Biochemist: The target is the BRCT domain of DNA ligase from Geobacillus kaustophilus.

Target sequence: PADSAFAGKTVVLTGKLASMSRNEAKEEIERLGGRVTGSVSRSTDLVIAGEDAGSKLEKAQQLGIEIWDESRFLQEINRGKR

Starting minibinder: SYLEEAYQFNRTTQRHYREARRQYYEVRNSPDGRSPEGQRLLRRIERRMEDYEQDFREFREEMRRYAQ

Folding the sequences together gives this model.
């Protein structure tokens, strides 16, 4: 939906999520209006970091990109729906 | 451009993967690798390598889509 936290955002996933696969997370983000890319760049708006995240997380920190843990991600995908 | 940044990022991740693999074998081939601490470290390195391998799969899939 256009009013989700993901609408119009370029998002990158890294690490292992306990609740779902990266592909499942990608589908949820895309359903909510986001775009998921495979690499962190200057155009990346948000990184979702699960356990054992590595190079993508490091790059996001270097570029000052907003980083969410899995708990925050789950809150935002569930916002407004039950 | 995004493509240039993506290729640069993939090269960096490949370097990190090689470093992790080297560390893995250094620990495994040492006496420390048989200890409980060493075994935990080996499993942690393996999980990190698996994350990089997922990154490579995602990179390859993304680049395939750009070629279309």
């Amino acid at each position: 939906p256009a009013d989700s936290a993901f609408a119009g955002k370029t998002v990158v996933l890294t690490g292992k999520l306990a609740s779902m696969s990266r592909n499942e997370a990608k589908e949820e983000i895309e359903r909510l209006g986001g775009r998921v890319t495979g690499s962190v760049s200057r155009s990346t708006d948000l990184v979702i970091a699960g356990e054992d995240a590595g190079s993508k997380l490091e790059k996001a920190q270097q570029l000052g990109i907003e980083i969410w843990d899995e708990s925050r991600f789950l809150q935002e995908i569930n916002r407004g729906k039950r | 451009s995004y493509l240039e940044e993506a290729y640069q990022f993939n090269r960096t991740t490949q370097r990190h993967y090689r470093e992790a693999r080297r560390q893995y074998y250094e620990v495994r081939n040492s006496p420390d690798g048989r200890s409980p601490e060493g075994q935990r470290l080996l499993r942690r390195i393996e999980r990190r390598m698996e994350d990089y391998e997922q990154d490579f799969r995602e990179f390859r899939e993304e680049m395939r889509r750009y070629a279309q």

Structural biologist: Every structure and binding outcome here is computed, not measured.

Biochemist: The first variant changes the binder with p.His16Arg, p.Arg48Lys and p.Asp51Asn. What happens?

Structural biologist: His16 hydrogen-bonds to target Ser55, and Arg48 has no steady partner. Asp51 forms a salt bridge with target Arg22 and a hydrogen bond to the backbone of target Gly15. Predicted affinity falls sharply, and no reliable binding arrangement emerges. Neutralizing Asp51 may contribute, but the changes can't be separated. The starting sequence remains the working design.

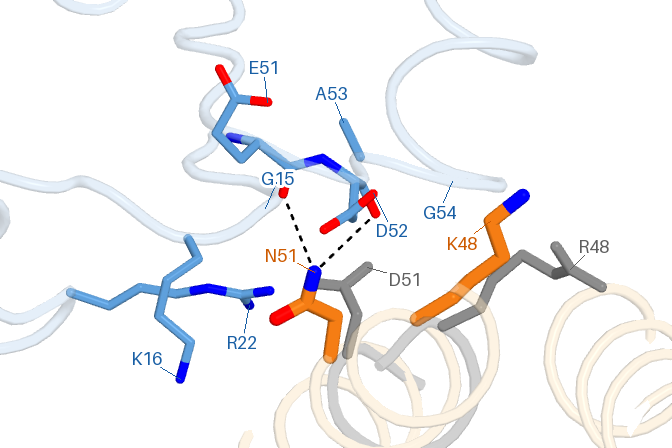
Binder changes p.Asp51Asn and p.Arg48Lys, with old side chains gray, new ones orange and target residues, including Gly15, Arg22 and Asp52, blue. Dashes in these pictures mark polar contacts in a single prediction; the description keeps to bonds found in a majority of the models.

Biochemist: What about p.Asp51Asn with p.Tyr66Leu?

Structural biologist: Asp51 pairs with target Arg22, while Tyr66 makes no lasting contact. Again there is a large fall in predicted affinity, and the binder's placement is uncertain. Asparagine keeps aspartate's size but not its charge, which may matter in this setting.

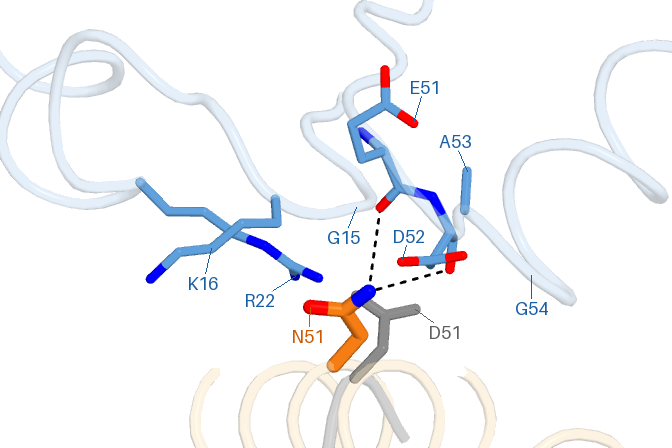
The binder's p.Asp51Asn beside target Gly15, Arg22 and Asp52.

Biochemist: And p.Gln23Arg together with p.Asp51Asn and p.Tyr66Leu?

Structural biologist: Of these, only Asp51 steadily engages the target, at Gly15 and Arg22. Predicted affinity falls far below the working design's, with no dependable pose. The added arginine evidently doesn't rescue the other two changes.

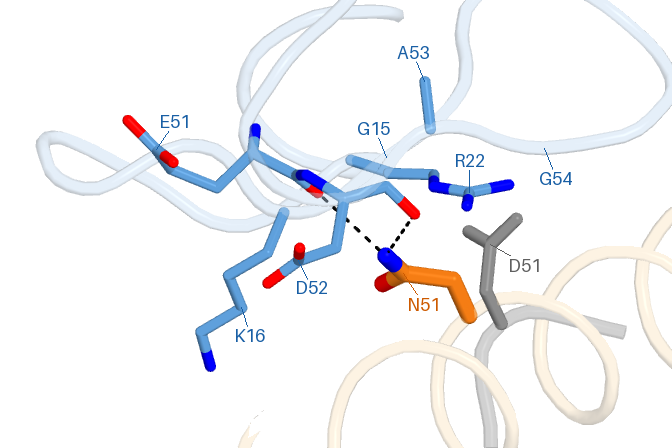
A view of p.Asp51Asn with target Gly15, Lys16 and Arg22.

Biochemist: How do p.Glu5Met, p.Ala6Leu and p.Glu58Arg fare?

Structural biologist: Glu5 lies against target Ser41 and Arg42, bonding to the latter's backbone and charged side chain. Ala6 grazes target Ser39, and binder Glu58 forms salt bridges with target Arg22 and Lys56. Predicted affinity falls steeply. The new contacts are unresolved, but removing acids and putting arginine beside positive residues plausibly spoils the charge match.

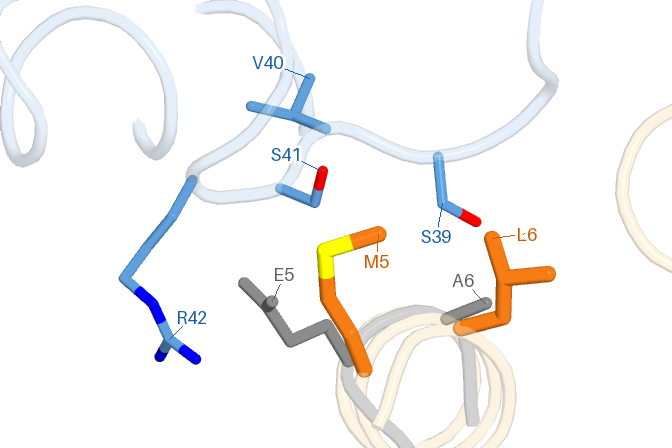
Changes p.Glu5Met and p.Ala6Leu, overlaid on the working design's pose, near target Ser39, Ser41 and Arg42.

Biochemist: Next come p.Glu5Gly, p.Phe9Tyr and p.Tyr52Val.

Structural biologist: Glu5 holds target Arg42, Phe9 rests against target Ser39, Ser55 and Lys56, and Tyr52 brushes target Gly54 and Ser55. The result is a heavy fall in predicted affinity, without a trustworthy complex. Glycine removes the acid and may loosen the first helix, though either aromatic change could also contribute.

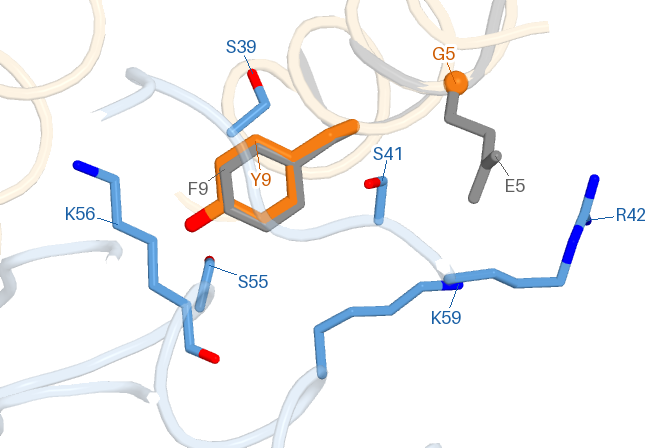
Changes p.Phe9Tyr and p.Glu5Gly, overlaid on the working design's pose, with target Ser39, Arg42, Ser55 and Lys56.

Biochemist: What do p.Ala6Ser, p.Asp51Glu and p.Glu58Asp do?

Structural biologist: Ala6 just reaches target Ser39. Both acids pair with target Arg22, and binder Glu58 also with target Lys56. Predicted affinity falls a long way, leaving the docking uncertain. Since the charges are preserved, side-chain reach may matter, although the serine could share the blame.

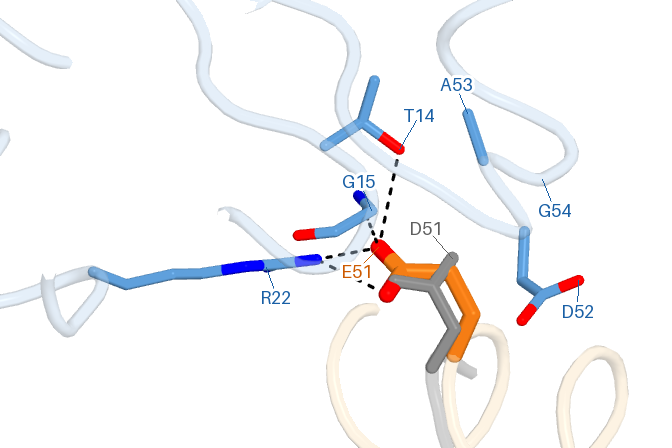
The binder's p.Asp51Glu among target Thr14, Gly15 and Arg22.

Biochemist: Suppose the changes are just p.Arg48Lys and p.Asp51Asn.

Structural biologist: Arg48 has no regular partner, whereas Asp51 bonds to target Gly15 and Arg22. Predicted affinity falls sharply, and no clear pose appears. The first variant's arginine at binder position 16 is therefore not needed for such a loss.

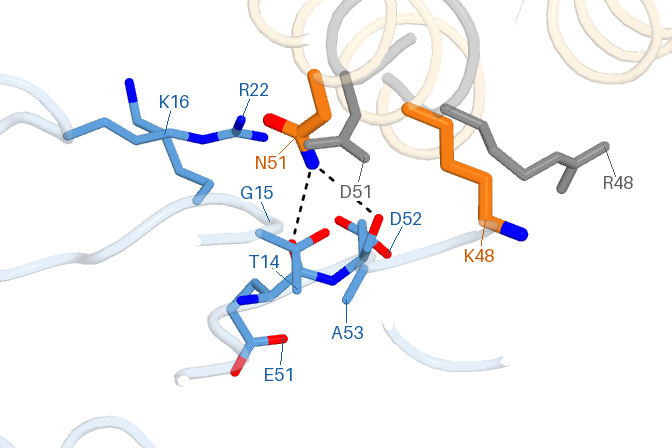
Changes p.Asp51Asn and p.Arg48Lys near target Gly15, Arg22 and Asp52.

Biochemist: And p.Leu41Glu with p.Asp51Asn?

Structural biologist: Leu41, in the second helix, lacks steady target contact, and Asp51 bridges to target Arg22. Here too predicted affinity falls greatly, with the interface undefined. The recurring asparagine looks suspect, perhaps because nothing in these variants makes up for the lost salt bridge.

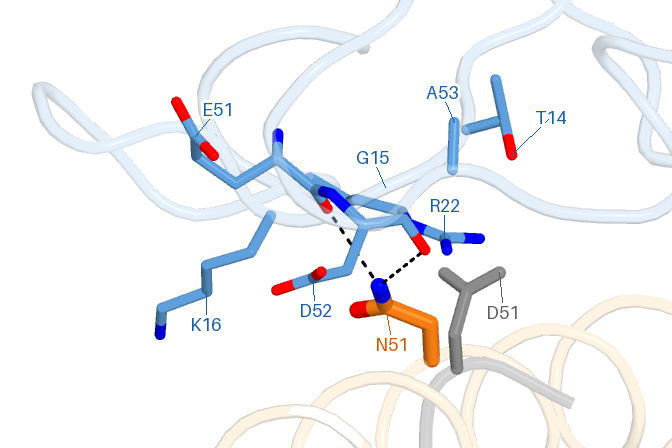
The p.Asp51Asn site with target Thr14, Gly15 and Arg22.

Biochemist: What follows from p.Tyr52Asn, p.Glu58Asp and p.Phe59Met?

Structural biologist: Tyr52 skims target Gly54 and Ser55, Phe59 skims target Ser39, and binder Glu58 pairs with target Arg22 and Lys56. A large fall in predicted affinity follows, with no settled pose. The shorter acid may reach its partners poorly, and losing the rings may disturb the binder's own packing.

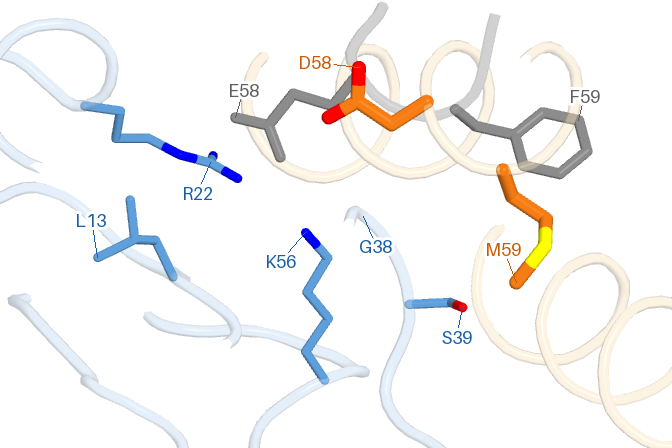
Changes p.Glu58Asp and p.Phe59Met with target Arg22, Ser39 and Lys56.

Biochemist: How about p.Arg47Gln, p.Glu58Arg and p.Arg65Gln?

Structural biologist: Arg47 forms a salt bridge with target Asp52, binder Glu58 does so with target Arg22 and Lys56, and Arg65 sits near the similarly charged target Lys26. Predicted affinity falls steeply, and the binder can't be placed reliably. Any relief from repulsion is probably outweighed by the lost charge pairs.

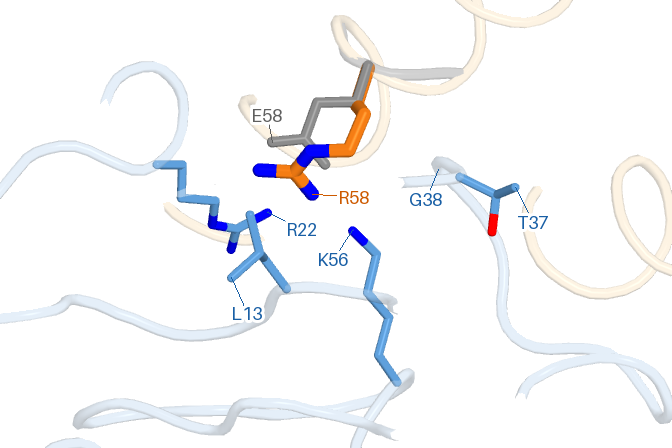
Change p.Glu58Arg, overlaid on the working design's pose, beside target Arg22 and Lys56.

Biochemist: What of p.Tyr2Trp and p.Ala6Gly?

Structural biologist: Tyr2 nestles against target Thr37, Ser39 and Ser41 and hydrogen-bonds to the target backbone at Gly38 and Ser39. Ala6 lightly meets that same Ser39. Predicted affinity falls by a wide margin, with no convincing pose. Tryptophan is bulkier and lacks tyrosine's hydroxyl, so it may fit badly, while glycine may weaken the helix.

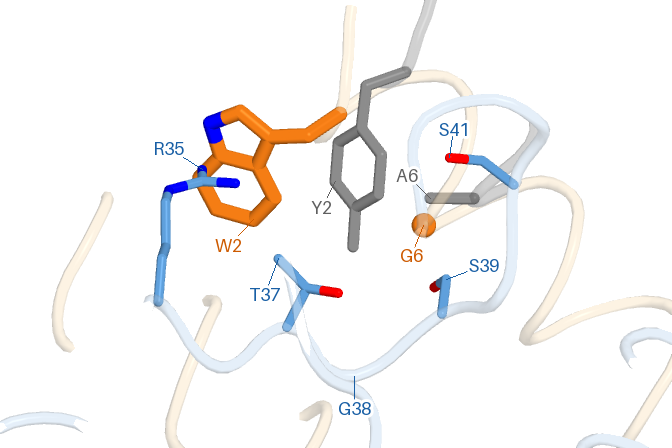
Changes p.Tyr2Trp and p.Ala6Gly by target Thr37, Gly38, Ser39 and Ser41.

Biochemist: Then p.His16Arg, p.Ser30Gly and p.Phe56Met?

Structural biologist: His16 hydrogen-bonds to target Ser55, while the binder's loop residue Ser30 and helical Phe56 have no stable target contacts. Predicted affinity plainly falls. Arg16 keeps the bond, leans on target Ser55 and gains a salt bridge with the target's Glu58, but binder Asp51 loses its bond to target Gly15. That loss, or effects of Gly30 and Met56 on the binder's fold, may outweigh the gain.

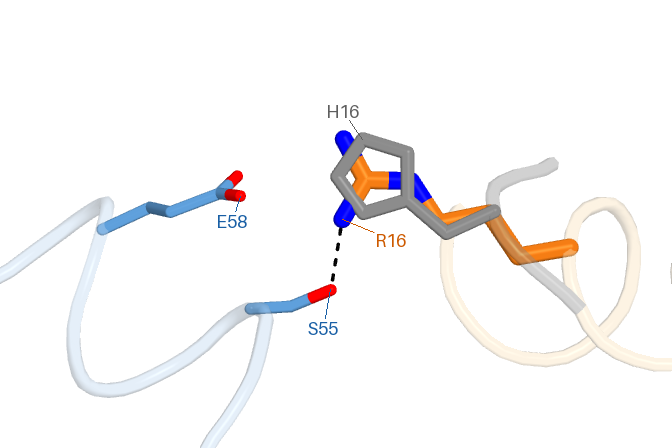
The binder's p.His16Arg with target Ser55 and Glu58.

Biochemist: Where do p.Tyr2His, p.His16Tyr and p.Glu58Tyr lead?

Structural biologist: Tyr2 bonds to target Gly38 and Ser39, His16 to target Ser55, and binder Glu58 to target Arg22 and Lys56. Predicted affinity falls drastically, and the new contacts can't be read. Disturbing these separate polar anchors together is a likely cause.

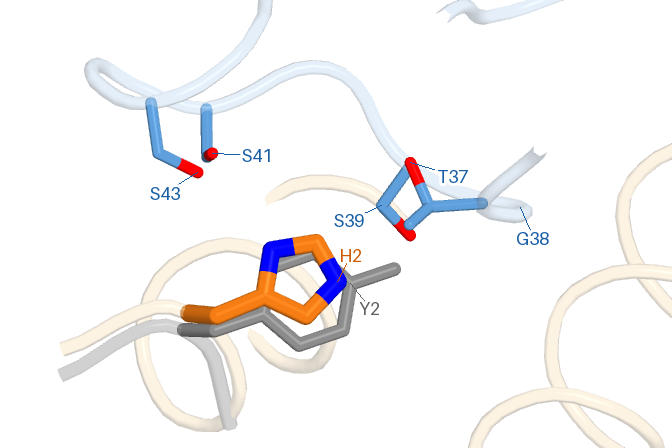
Change p.Tyr2His, overlaid on the working design's pose, near target Thr37, Gly38 and Ser39.

Biochemist: Consider p.Asp51Lys, p.Tyr52Lys and p.Gln54Asn.

Structural biologist: Asp51 and Gln54 both contact target Arg22, and Tyr52 grazes target Gly54 and Ser55. The fall in predicted affinity is large, with no credible pose. Added lysines may be repelled by target Arg22 and Lys56. The working design is still the starting sequence.

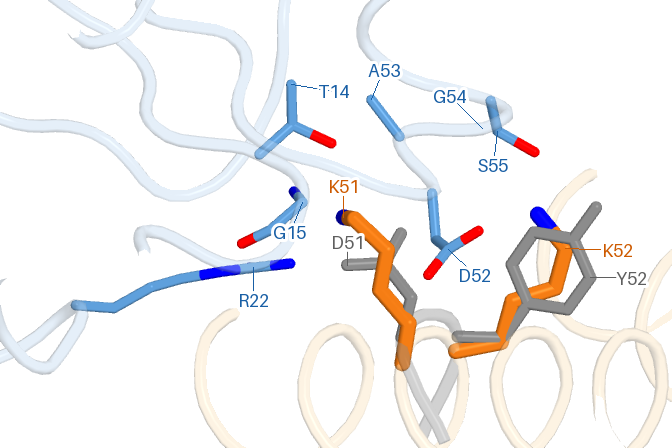
Changes p.Asp51Lys and p.Tyr52Lys, overlaid on the working design's pose, with target Arg22, Gly54 and Ser55.

Biochemist: What happens with p.Phe9Gly, p.Asp32Asn and p.Asp51Asn?

Structural biologist: Phe9 rests on target Ser39, Ser55 and Lys56, Asp32 in the binder's loop has no steady partner, and Asp51 bonds to target Gly15 and Arg22. Predicted affinity rises, and all three changes enter the working design.

Asn51 now sits against target Gly15 and hydrogen-bonds to the target backbone at Glu51 and Asp52. Gly9 and Asn32 make no lasting contacts. Binder Thr13 gains a hydrogen bond to target Ser55, His16 trades its bond to that serine for packing, and Tyr52 settles onto target Gly54. Removing the bulky ring may let the helices reseat so that asparagine, a hydrogen-bond donor unlike aspartate, finds backbone partners. That would fit its poor showing in earlier variants, but no single change is isolated.

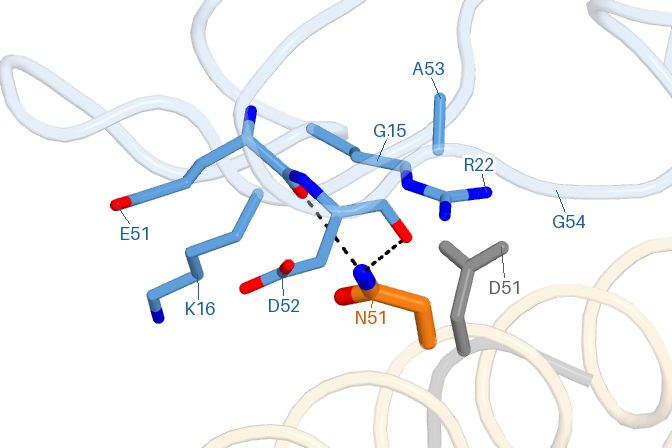
The binder's p.Asp51Asn with target Gly15, Arg22, Glu51 and Asp52.

Biochemist: On that design, what do p.Glu5Asp, p.Arg47Phe and p.Asp55Pro do?

Structural biologist: All three original residues form salt bridges: Glu5 with target Arg42, Arg47 with target Asp52, and Asp55 with target Arg22 and Lys56. Predicted affinity falls sharply, without a reliable complex. Besides the threat to those pairs, proline probably distorts the second helix.

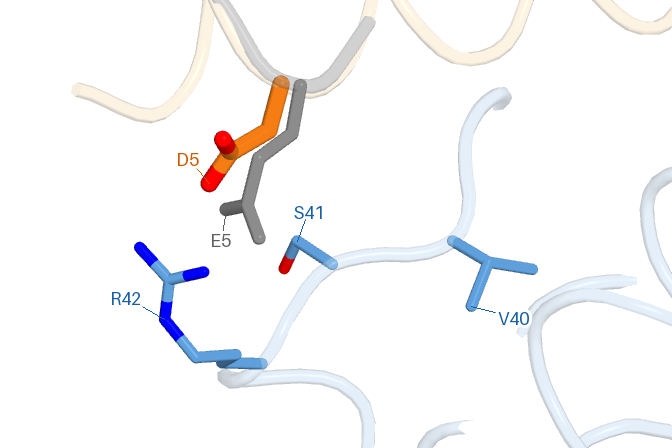
Change p.Glu5Asp, overlaid on the working design's pose, beside target Val40, Ser41 and Arg42.

Biochemist: And p.Ala6Lys with p.Glu58Phe?

Structural biologist: Ala6 brushes target Ser39, and binder Glu58 still pairs with target Arg22 and Lys56. This brings a steep fall in predicted affinity and an uncertain placement. Phenylalanine can't form those salt bridges, and lysine may crowd the space alanine occupies.

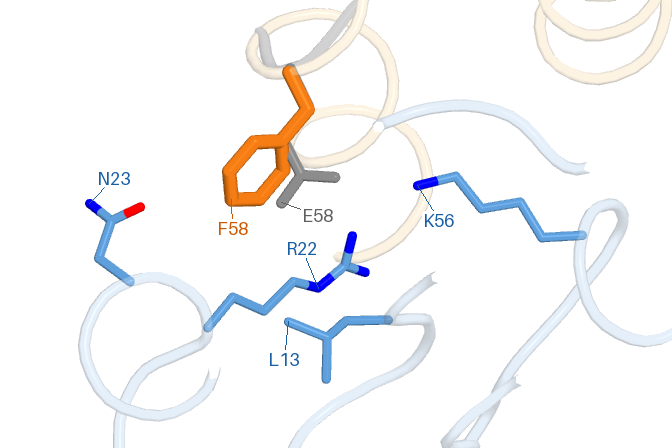
Change p.Glu58Phe, overlaid on the working design's pose, near target Leu13, Arg22 and Lys56.

Biochemist: How do p.Gln8Phe, p.Tyr52Thr and p.Phe59Tyr compare?

Structural biologist: Gln8 and Phe59 only skim target Lys59 and Ser39, respectively, while Tyr52 lies on target Gly54. Predicted affinity falls far, with no clear pose. Threonine may lose the ring's packing, but these modest contacts don't fully explain so large a loss.

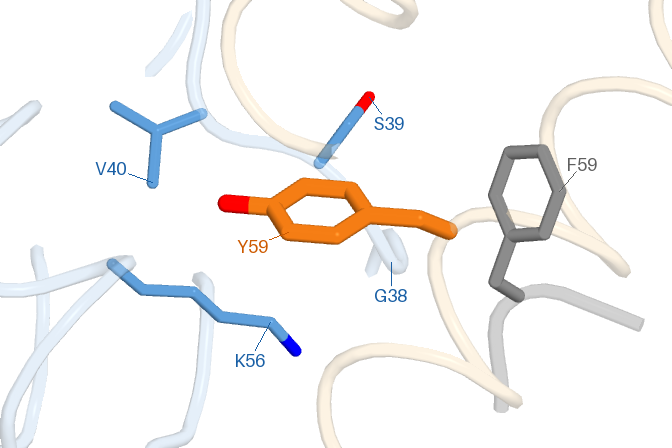
The binder's p.Phe59Tyr with target Gly38, Ser39 and Lys56.

Biochemist: What about p.His16Arg with p.Tyr66Leu?

Structural biologist: His16 rests against target Ser55, and Tyr66 has no consistent target contact. There is a rise in predicted affinity, so both changes are kept. Arg16 forms a salt bridge with the target's Glu58, binder Arg47 gains packing against target Lys16, and Leu66 stays uninvolved. The new charge pair is a plausible reason, but it also appears in an earlier variant that loses ground, so context seems to matter, and leucine may contribute.

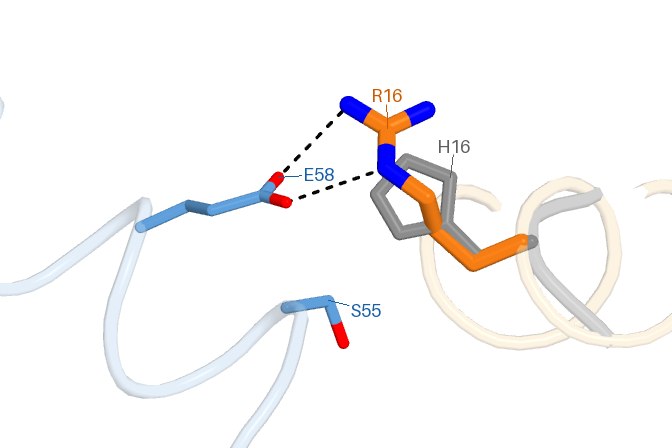
Change p.His16Arg beside target Ser55 and Glu58.

Biochemist: Which design is best overall?

Structural biologist: That one, carrying p.Phe9Gly, p.His16Arg, p.Asp32Asn, p.Asp51Asn and p.Tyr66Leu. Its predicted affinity is far above the starting design's, and its interface is modelled with confidence.

Final sequence: SYLEEAYQGNRTTQRRYREARRQYYEVRNSPNGRSPEGQRLLRRIERRMENYEQDFREFREEMRRLAQ

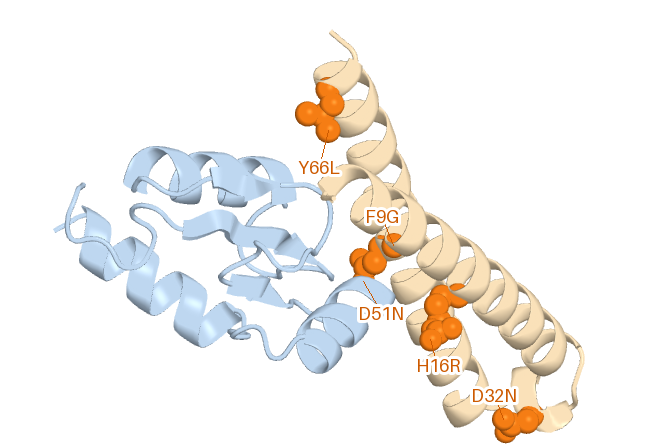
The whole final complex, with the target pale blue, the binder pale orange and side chains differing from the start as orange spheres.

Biochemist: So what does this target want from a binder?

Structural biologist: The predictions favor matched charges. Binder Asp55 and Glu58 face target Arg22 and Lys56, and binder Glu5 faces target Arg42, while binder Arg47 and Arg16 meet target Asp52 and Glu58, respectively.

They also favor side chains that hydrogen-bond to the target's loops: binder Tyr2 to the Ser39 backbone, Glu62 to the Gly38 backbone, Thr13 to Ser55, and Asn51 to the Glu51 and Asp52 backbone. Binder Tyr52 and Gln54 add packing against target Gly54 and Arg22. Asn51 is favored only in company with binder Gly9 and Asn32, and Arg16 only on that background, alongside Leu66.

The predictions argue against replacing binder Tyr2 or Tyr52, shortening or removing the acids at binder positions 5 and 58, adding positive charge near target Arg22, or putting proline in the second helix. Those warnings all come from combined changes, so they are firmer for the combinations than for any one residue.